# Nanobody substitutions at a helical patch of a NUDIX domain-containing protein

The surface covered by the nanobody (VHH) lay mainly on a short helix of the target, a NUDIX domain-containing protein. This helix displayed glutamates and leucines around a glycine, with a second helix and a pair of strands nearby. All structures and binding effects described here were computed and would need confirmation by experiment.

Target sequence: MYKNYRKGIFCVVYYRKEFLLLHRKLHWKGWEFPKGGIKRGESKEKAALREVKEETGLDVLKLRKFPVKGRFTYDKRTQASRKARGATYVLFSALVEKNKVRLCRKEHDGFRWCSAEEALGLLTWPNQRHCLEIVAKSLGIRK

Starting nanobody: QVQLVESGGGLVQPGRSLRLSCAASGYLLRNYLVAWYRQAPGKQRELVASIFTDGSTYYADSVKGRFTISRDNGKNTVYLQMNSLKPEDTAVYYCNVPALDYWGQGTQVTVSS

Predicted complex (target, then binder):
């Protein structure tokens, strides 16, 4: 059983009042916003920019870090693949233009631009719903 | 192919209840997040409620405490119990499996005295 946690980021990608959700197919199925691990020698900010570009093909116009951290435990398949019990995360928001989304096909098989309410009703994990509420509140979309 | 059939809509007086059904054929709904949406005339379609594969639920603020989404695995059906209906709930209600992005014809709910 693994005991270590990978360091990572969550990134809430948005355009105006819409949030980009990705449909995950690798290791588990459901809806999430972009996330990923921080590479050795890489800042959290660089990791957030890289993960958004890799997973969505979108360029970030404005990146904002939030004072929100947490961790989660991977399912058994993901633990074996990552050789880790789970990941820690730091929360970012990323403003983009609503350009053509190009998915990383290994991990995701779909995407949807959602209102805040729709995103809260689709996101699989409670910690991601919480993170989305924080970002939406900061944007003046939700109270 | 995915087939979703909504039913249970109708005309009711304010304060009354309706139960909508979403039945699927050709696949098992228990393996998917299922959501109810509604669209009133001249408005954008909005999410009303979701039920996740683990049975947890989400409700829009406008229906919280009045509507209940549920799942019957034996009948391969998802329900929306709508209590204390208001004229503002008047809309076409759609069942959707977001991962499959398929929309049915919907079922009309009209709340009027």
């Amino acid at each position: 059983m693994y005991k270590n946690y990978r360091k990572g980021i969550f990134c809430v990608v948005y355009y105006r009042k819409e949030f980009l959700l990705l449909h995950r197919k690798l290791h588990w199925k459901g809806w999430e916003f972009p996330k990923g691990g921080i590479k050795r020698g890489e800042s959290k900010e660089k990791a957030a920019l890289r993960e958004v570009k890799e997973e969505t093909g979108l360029d970030v116009l404005k990146l904002r870090k939030f004072p929100v951290k947490g961790r989660f435990t991977y399912d058994k398949r993901t633990q074996a693949s990552r050789k880790a019990r789970g990941a820690t995360y730091v929360l970012f928001s990323a403003l983009v233009e609503k350009n053509k989304v190009r998915l990383c096909r290994k991990e995701h098989d779909g995407f949807r631009w959602c209102s805040a309410e729709e995103a809260l009703g689709l996101l699989t994990w409670p910690n991601q719903r919480h993170c989305l509420e924080i970002v939406a509140k900061s944007l003046g979309i939700r109270k | 192919q995915v087939q979703l059939v909504e039913s249970g809509g109708g005309l009711v007086q304010p304060g009354r209840s309706l139960r909508l059904s979403c039945a699927a054929s050709g696949y098992l709904l228990r393996n998917y997040l299922v959501a109810w949406y509604r669209q009133a005339p001249g408005k954008q379609r909005e999410l009303v409620a979701s039920i996740f594969t683990d049975g947890s639920t989400y409700y829009a603020d406008s229906v919280k405490g009045r509507f209940t989404i549920s799942r019957d695995n034996g009948k391969n059906t998802v329900y929306l119990q709508m209590n204390s209906l208001k004229p503002e709930d008047t809309a076409v209600y759609y069942c959707n499996v977001p991962a499959l992005d398929y929309w049915g014809q919907g079922t009309q709910v009209t709340v009027s005295s």

Residues are numbered sequentially along each chain, without an antibody numbering scheme. Initially, the nanobody's CDR2 lay over target Gly121, its framework met target Glu117 and Glu118, and its CDR3 reached target His23, Trp31 and Arg112. Each variant was built on and compared with the incumbent, the best design up to that point.

## S50L and F52V

In CDR2, Ser50 lay against target Gly121 and hydrogen-bonded to its backbone, while Phe52 rested on target Leu122, Leu123, Thr124 and Arg129. Replacing them with leucine and valine was predicted to weaken binding, and the starting design remained the incumbent. No reliable pose emerged. Losing either the hydroxyl or the ring could have been responsible.

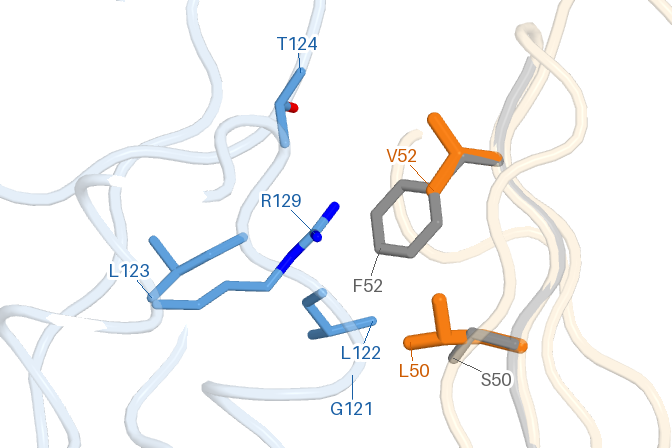
S50L and F52V overlaid on the earlier pose near target Gly121, Leu122 and Arg129, with old side chains gray, new ones orange and target residues blue. Dashes in these pictures mark polar contacts in a single prediction; a bond that most other predictions lack is treated as absent in the text.

## Y58F and D101T

Tyr58 in CDR2 covered target Glu117, Leu120 and Gly121 and hydrogen-bonded to the glutamate; Asp101 in CDR3 formed a salt bridge with target Arg112. With phenylalanine and threonine in their places, computed binding went up, and the variant became the incumbent. Phe58 kept the packing without the hydrogen bond, and Thr101 only grazed the arginine. The two polar interactions may have barely repaid the cost of displacing water, although neither substitution could be credited alone.

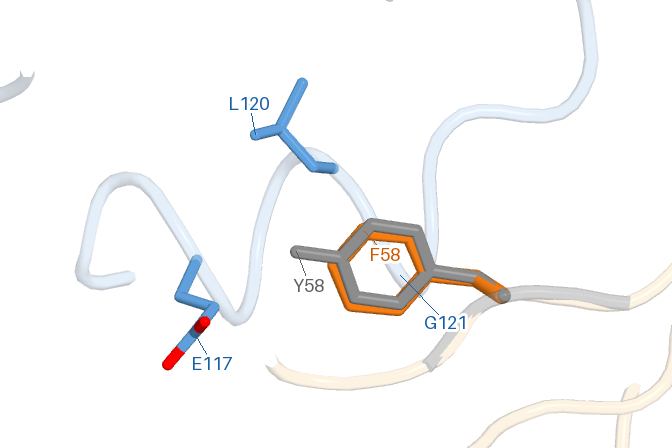
Y58F beside target Glu117, Leu120 and Gly121.

## F58D

Aspartate replaced the nanobody ring lying across target Glu117, Leu120 and Gly121. Computed binding fell sharply, so Phe58 stayed. The variant could not be placed with confidence; it had probably lost nonpolar cover while bringing a negative charge close to the glutamate.

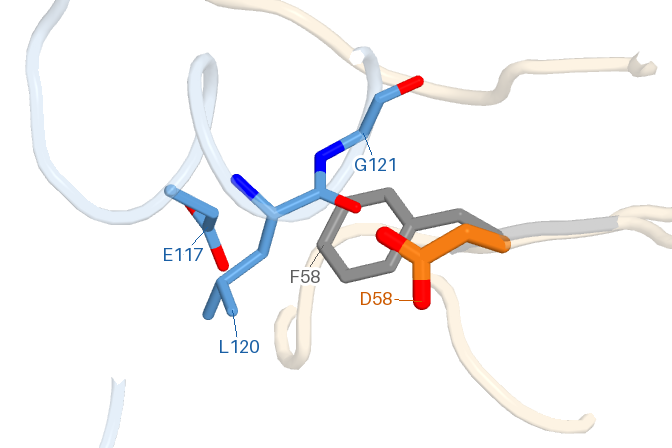
F58D overlaid on the earlier pose near target Glu117, Leu120 and Gly121.

## S50K and F58L

Lysine replaced Ser50, the hydrogen-bond partner of target Gly121, and leucine replaced Phe58 over target Glu117, Leu120 and Gly121. The pair was predicted to weaken binding greatly and was discarded. No dependable pose was found. A long, charged chain may have crowded the helix, or leucine may have covered it less well than a flat ring.

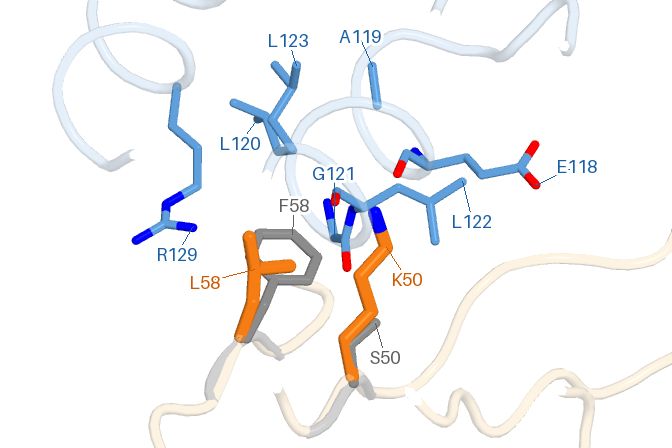
S50K and F58L overlaid on the earlier pose near target Leu120, Gly121 and Leu122.

## P98V

Pro98 in CDR3, which packed against target Trp31 and Leu122, was changed to valine. Computed binding went down, and proline was retained. Valine reached the same residues, so the contacts did not explain the loss. Proline's rigid ring may have helped hold the loop in shape.

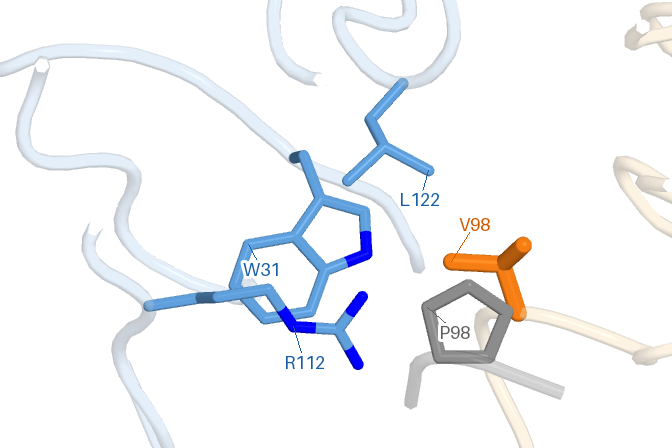
P98V beside target Trp31, Arg112 and Leu122.

## L29S

Leu29 in CDR1 made no lasting contact with the target. Its substitution by serine was predicted to strengthen binding and was carried forward. Ser29 also stayed clear of the target, and the only new proximity, between nanobody Lys64 and target Arg142, involved like charges. The contacts offered no explanation, though an indirect effect on CDR1 shape was possible.

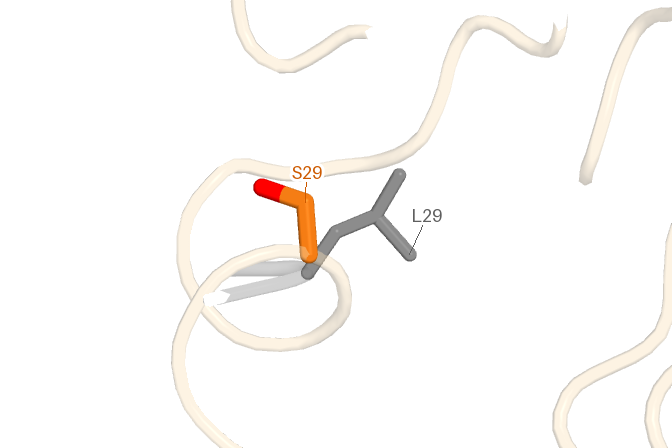
L29S with the earlier nanobody overlaid on the new pose and no target residue close enough to draw.

## S50A and F58Y

This variant removed the Ser50 hydroxyl that bonded to target Gly121 and restored a hydroxyl to the ring over target Glu117, Leu120 and Gly121. A large drop in computed binding left the incumbent in place. The pose was uncertain. Since the starting design had accommodated Tyr58, alanine was the likelier cause, but it was not tested alone.

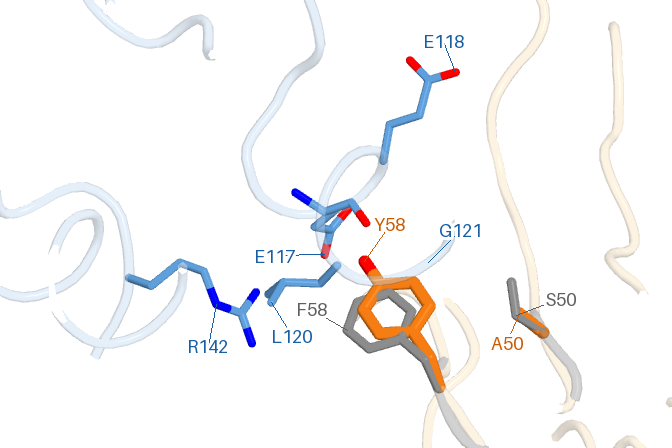
S50A and F58Y overlaid on the earlier pose near target Glu117, Leu120 and Gly121.

## L33H

Leu33 in CDR1, which in the incumbent only brushed target Gly121, Leu122 and Leu123, was changed to histidine. Computed binding rose markedly, making this variant the incumbent. His33 hydrogen-bonded to the Gly121 backbone and packed on Leu122. Glycine leaves its backbone accessible, and the imidazole probably exploited this while still offering a face for packing.

Elsewhere, nanobody Tyr37 gained packing on target Glu118, while the Pro98 backbone hydrogen-bonded to target His23 and Thr101 settled against it. Nanobody Leu100 lost its packing on target Lys29.

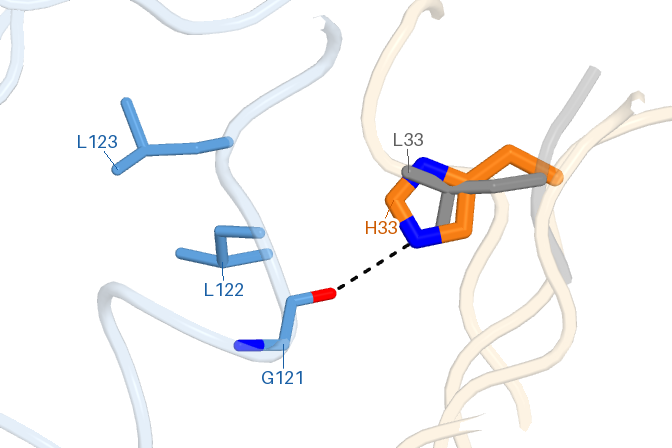
L33H beside target Gly121, Leu122 and Leu123.

## H33N and L100V

Asparagine replaced His33, which engaged target Gly121 and Leu122, and valine replaced CDR3 Leu100, which lightly touched target His23 and Lys29. Together they were predicted to weaken binding substantially and were not kept. Asn33 merely skimmed target Leu123, Thr124 and Arg129, and Val100 skimmed Lys29. Nanobody Pro98 and Thr101 also lost their contacts with His23. The shorter amide may have been unable to bond and pack as histidine had.

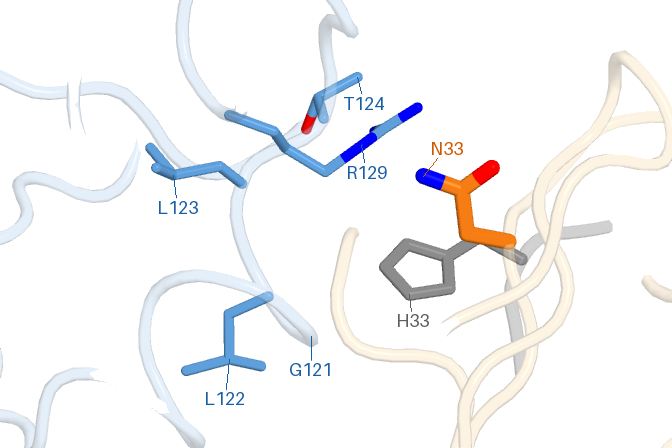
H33N near target Gly121, Leu122, Leu123, Thr124 and Arg129.

## H33L and T101G

His33, the partner of target Gly121 and Leu122, reverted to leucine, and Thr101, resting on target His23, became glycine. Computed binding declined, and the incumbent stood. Leu33 packed on Leu122 without the hydrogen bond, and Gly101 made no steady contact. Nanobody Asp61 and Leu100 gained packing, but Tyr37 and Ala99 lost some, and Pro98 lost its bond to His23. The result was consistent with a useful His33 hydrogen bond, although glycine could also have loosened CDR3.

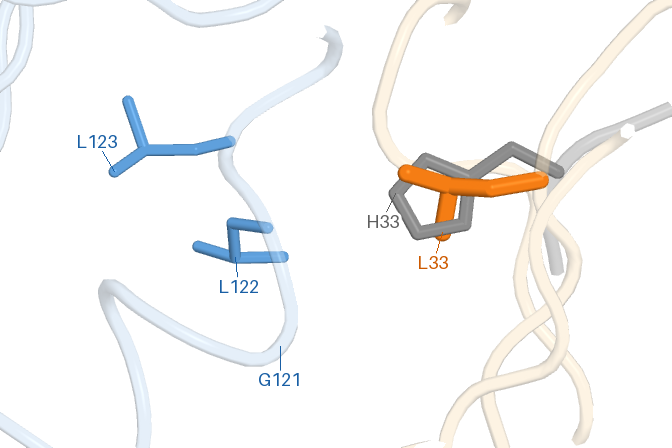
H33L beside target Gly121, Leu122 and Leu123.

## S56T

Ser56 in CDR2, in slight contact with target Arg129, became threonine. Computed binding was essentially unchanged, and serine stayed. Thr56 touched the arginine just as lightly, suggesting that the added methyl group found little to pack against.

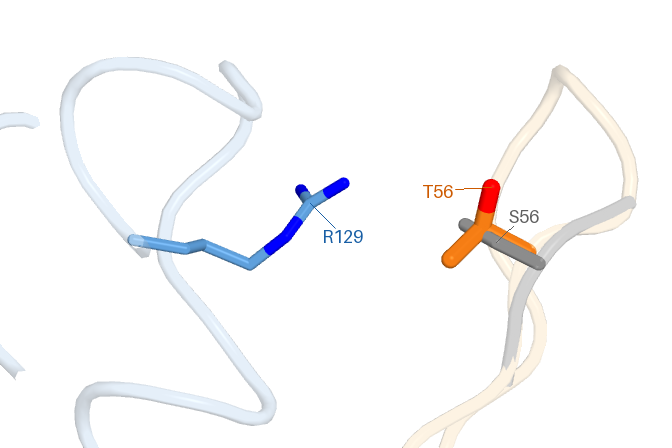
S56T near target Arg129.

## F52W

Phe52, by now packed against target Gly121 and Arg129, was enlarged to tryptophan. Predicted binding held level, so the incumbent was retained. Trp52 kept both contacts and hydrogen-bonded to the backbone of target Leu123, while nanobody Leu100 gained packing on target Lys29. However, nanobody His33, Tyr37 and Phe58 lost packing on target Leu122, Glu118 and Gly121, respectively. The gains and losses may have cancelled.

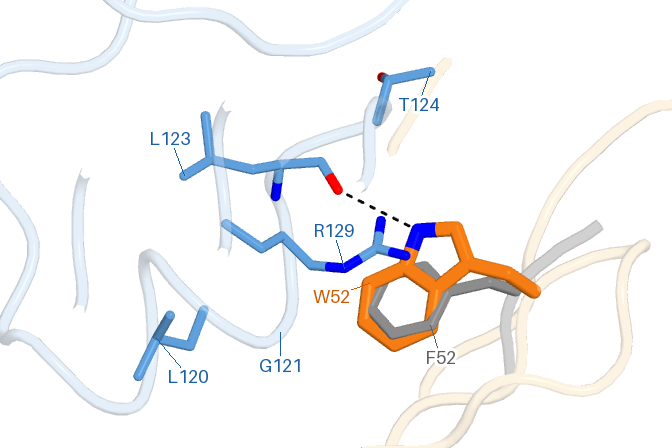
F52W beside target Gly121, Leu123 and Arg129.

## F58G

Glycine removed the whole nanobody side chain covering target Glu117, Leu120 and Gly121. This was predicted to weaken binding severely, and Phe58 was kept. No convincing pose remained. Because glycine added no charge, the result suggested that the ring's packing mattered in itself, although extra backbone flexibility could have contributed.

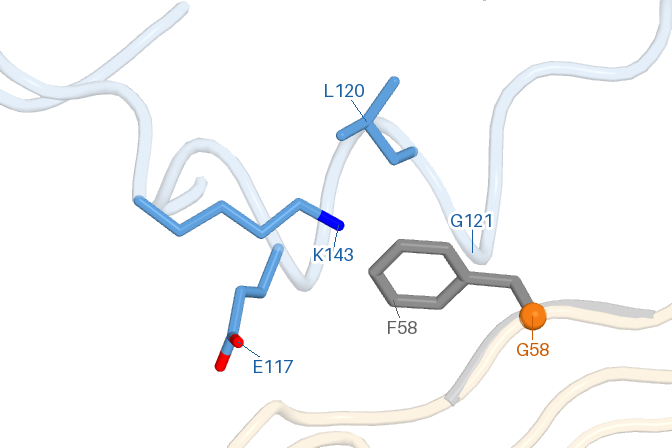
F58G overlaid on the earlier pose near target Glu117, Leu120 and Gly121.

## S50R

Ser50, hydrogen-bonded to the backbone of target Gly121, was replaced by arginine. Computed binding dropped steeply, and the substitution was rejected. The complex had no well-defined pose. Arginine can donate hydrogen bonds, but it was probably too long for so close an approach to the helix.

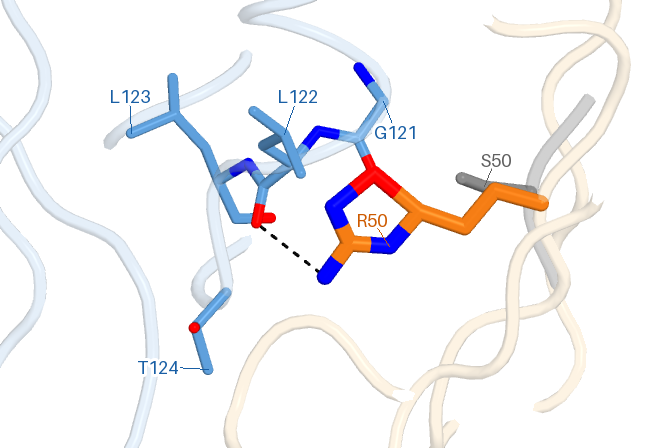
S50R near target Gly121, Leu122, Leu123 and Thr124.

## T101Y

Tyrosine replaced nanobody Thr101, which lay against target His23. The change made no appreciable difference to computed binding and was not adopted. Tyr101 hydrogen-bonded to His23 and packed on both it and target Trp31, and nanobody Leu47 gained contact with target Leu122. Nanobody Pro98 lost its backbone bond to His23, however, so one interaction may simply have displaced another.

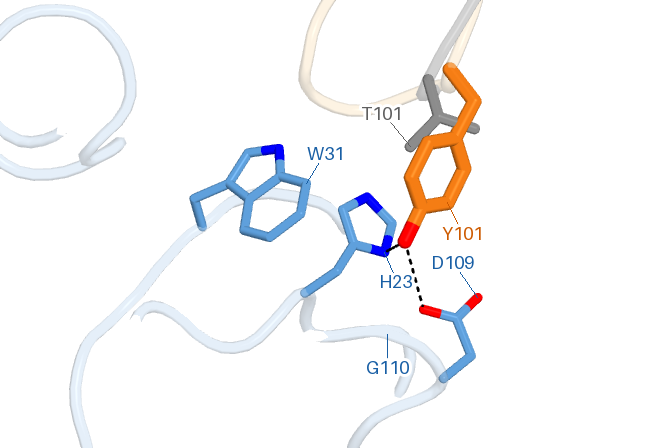
T101Y beside target His23 and Trp31.

## S50D

Aspartate took the place of Ser50 against the backbone of target Gly121. Predicted binding was much weaker, and serine remained. No pose could be assigned reliably. Although short, a carboxylate cannot donate a hydrogen bond to a backbone carbonyl and is costly to bury, which may explain the loss.

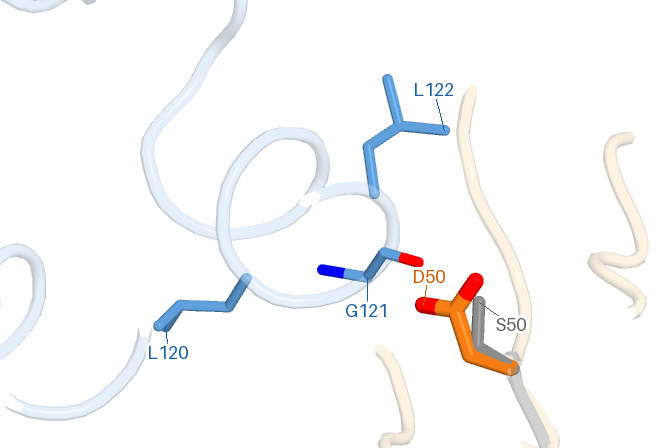
S50D overlaid on the earlier pose near target Leu120, Gly121 and Leu122.

## L100V

Nanobody Leu100, at the fringe of target His23 and Lys29, was shortened to valine, this time alone. Computed binding scarcely moved, and leucine was kept. Val100 made the same faint contacts. This tolerance pointed to H33N as the main source of the loss when the two had been combined.

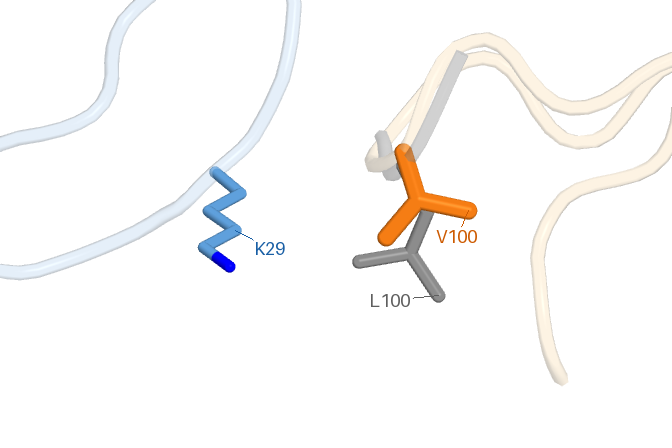
L100V near target Lys29.

## F52I

Isoleucine replaced the Phe52 ring that packed on target Gly121 and Arg129. Computed binding went down heavily, leaving the incumbent unchanged. The variant had no trustworthy pose. Given that tryptophan was tolerated, the site probably needed a flat aromatic face, which a branched aliphatic chain could not supply.

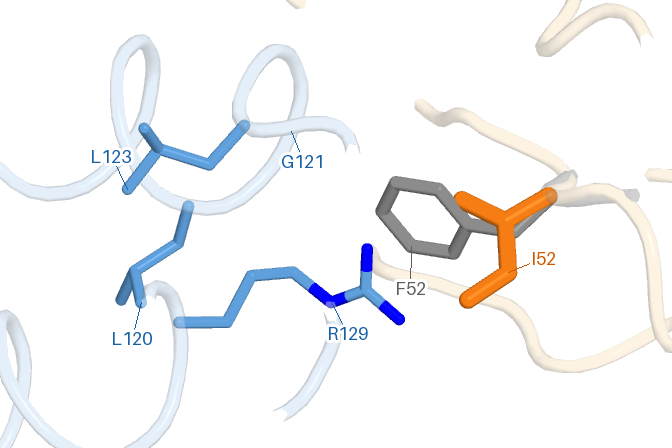
F52I overlaid on the earlier pose near target Gly121, Leu123 and Arg129.

## L29S, L33H, Y58F and D101T together

The best design carried these four substitutions. It had a confidently modelled interface and was predicted to bind far more strongly than the starting nanobody.

Final nanobody: QVQLVESGGGLVQPGRSLRLSCAASGYLSRNYHVAWYRQAPGKQRELVASIFTDGSTFYADSVKGRFTISRDNGKNTVYLQMNSLKPEDTAVYYCNVPALTYWGQGTQVTVSS

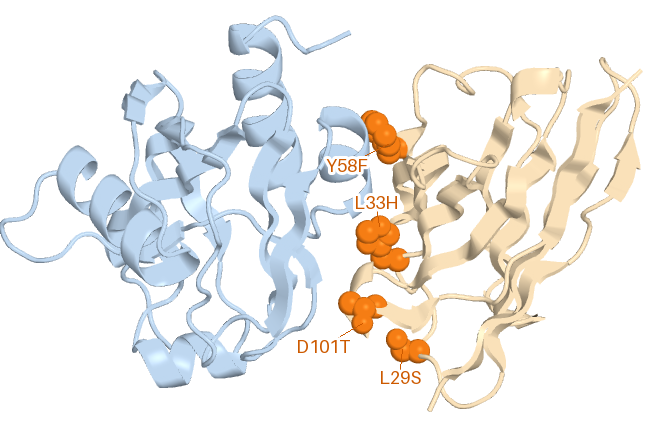
The final complex, with the target pale blue, the nanobody pale orange and the side chains changed by L29S, L33H, Y58F and D101T as orange spheres.

The predictions favored a binder that closely surrounded target Gly121. Its backbone accepted hydrogen bonds from a small serine at nanobody position 50 and a histidine at position 33, which also packed on target Leu122. Aromatic rings were favored on either side: phenylalanine or tryptophan at position 52, against target Arg129, and phenylalanine at position 58, over target Glu117 and Leu120. Framework Tyr37 and Leu47 met target Glu118, though neither was varied.

In CDR3, proline was preferred to valine at position 98, and the loop's backbone bonded to target His23 and Trp31. Nanobody positions 56, 100 and 101 accepted the single substitutions tried, and serine was preferred to leucine at position 29 for no evident reason.

The changes to avoid, according to the predictions, were replacing Ser50, especially with a charged residue, exchanging His33 for asparagine or leucine, and removing the ring at position 52 or 58. Extra hydrogen bonds brought no predicted gain when neighboring contacts were lost in return.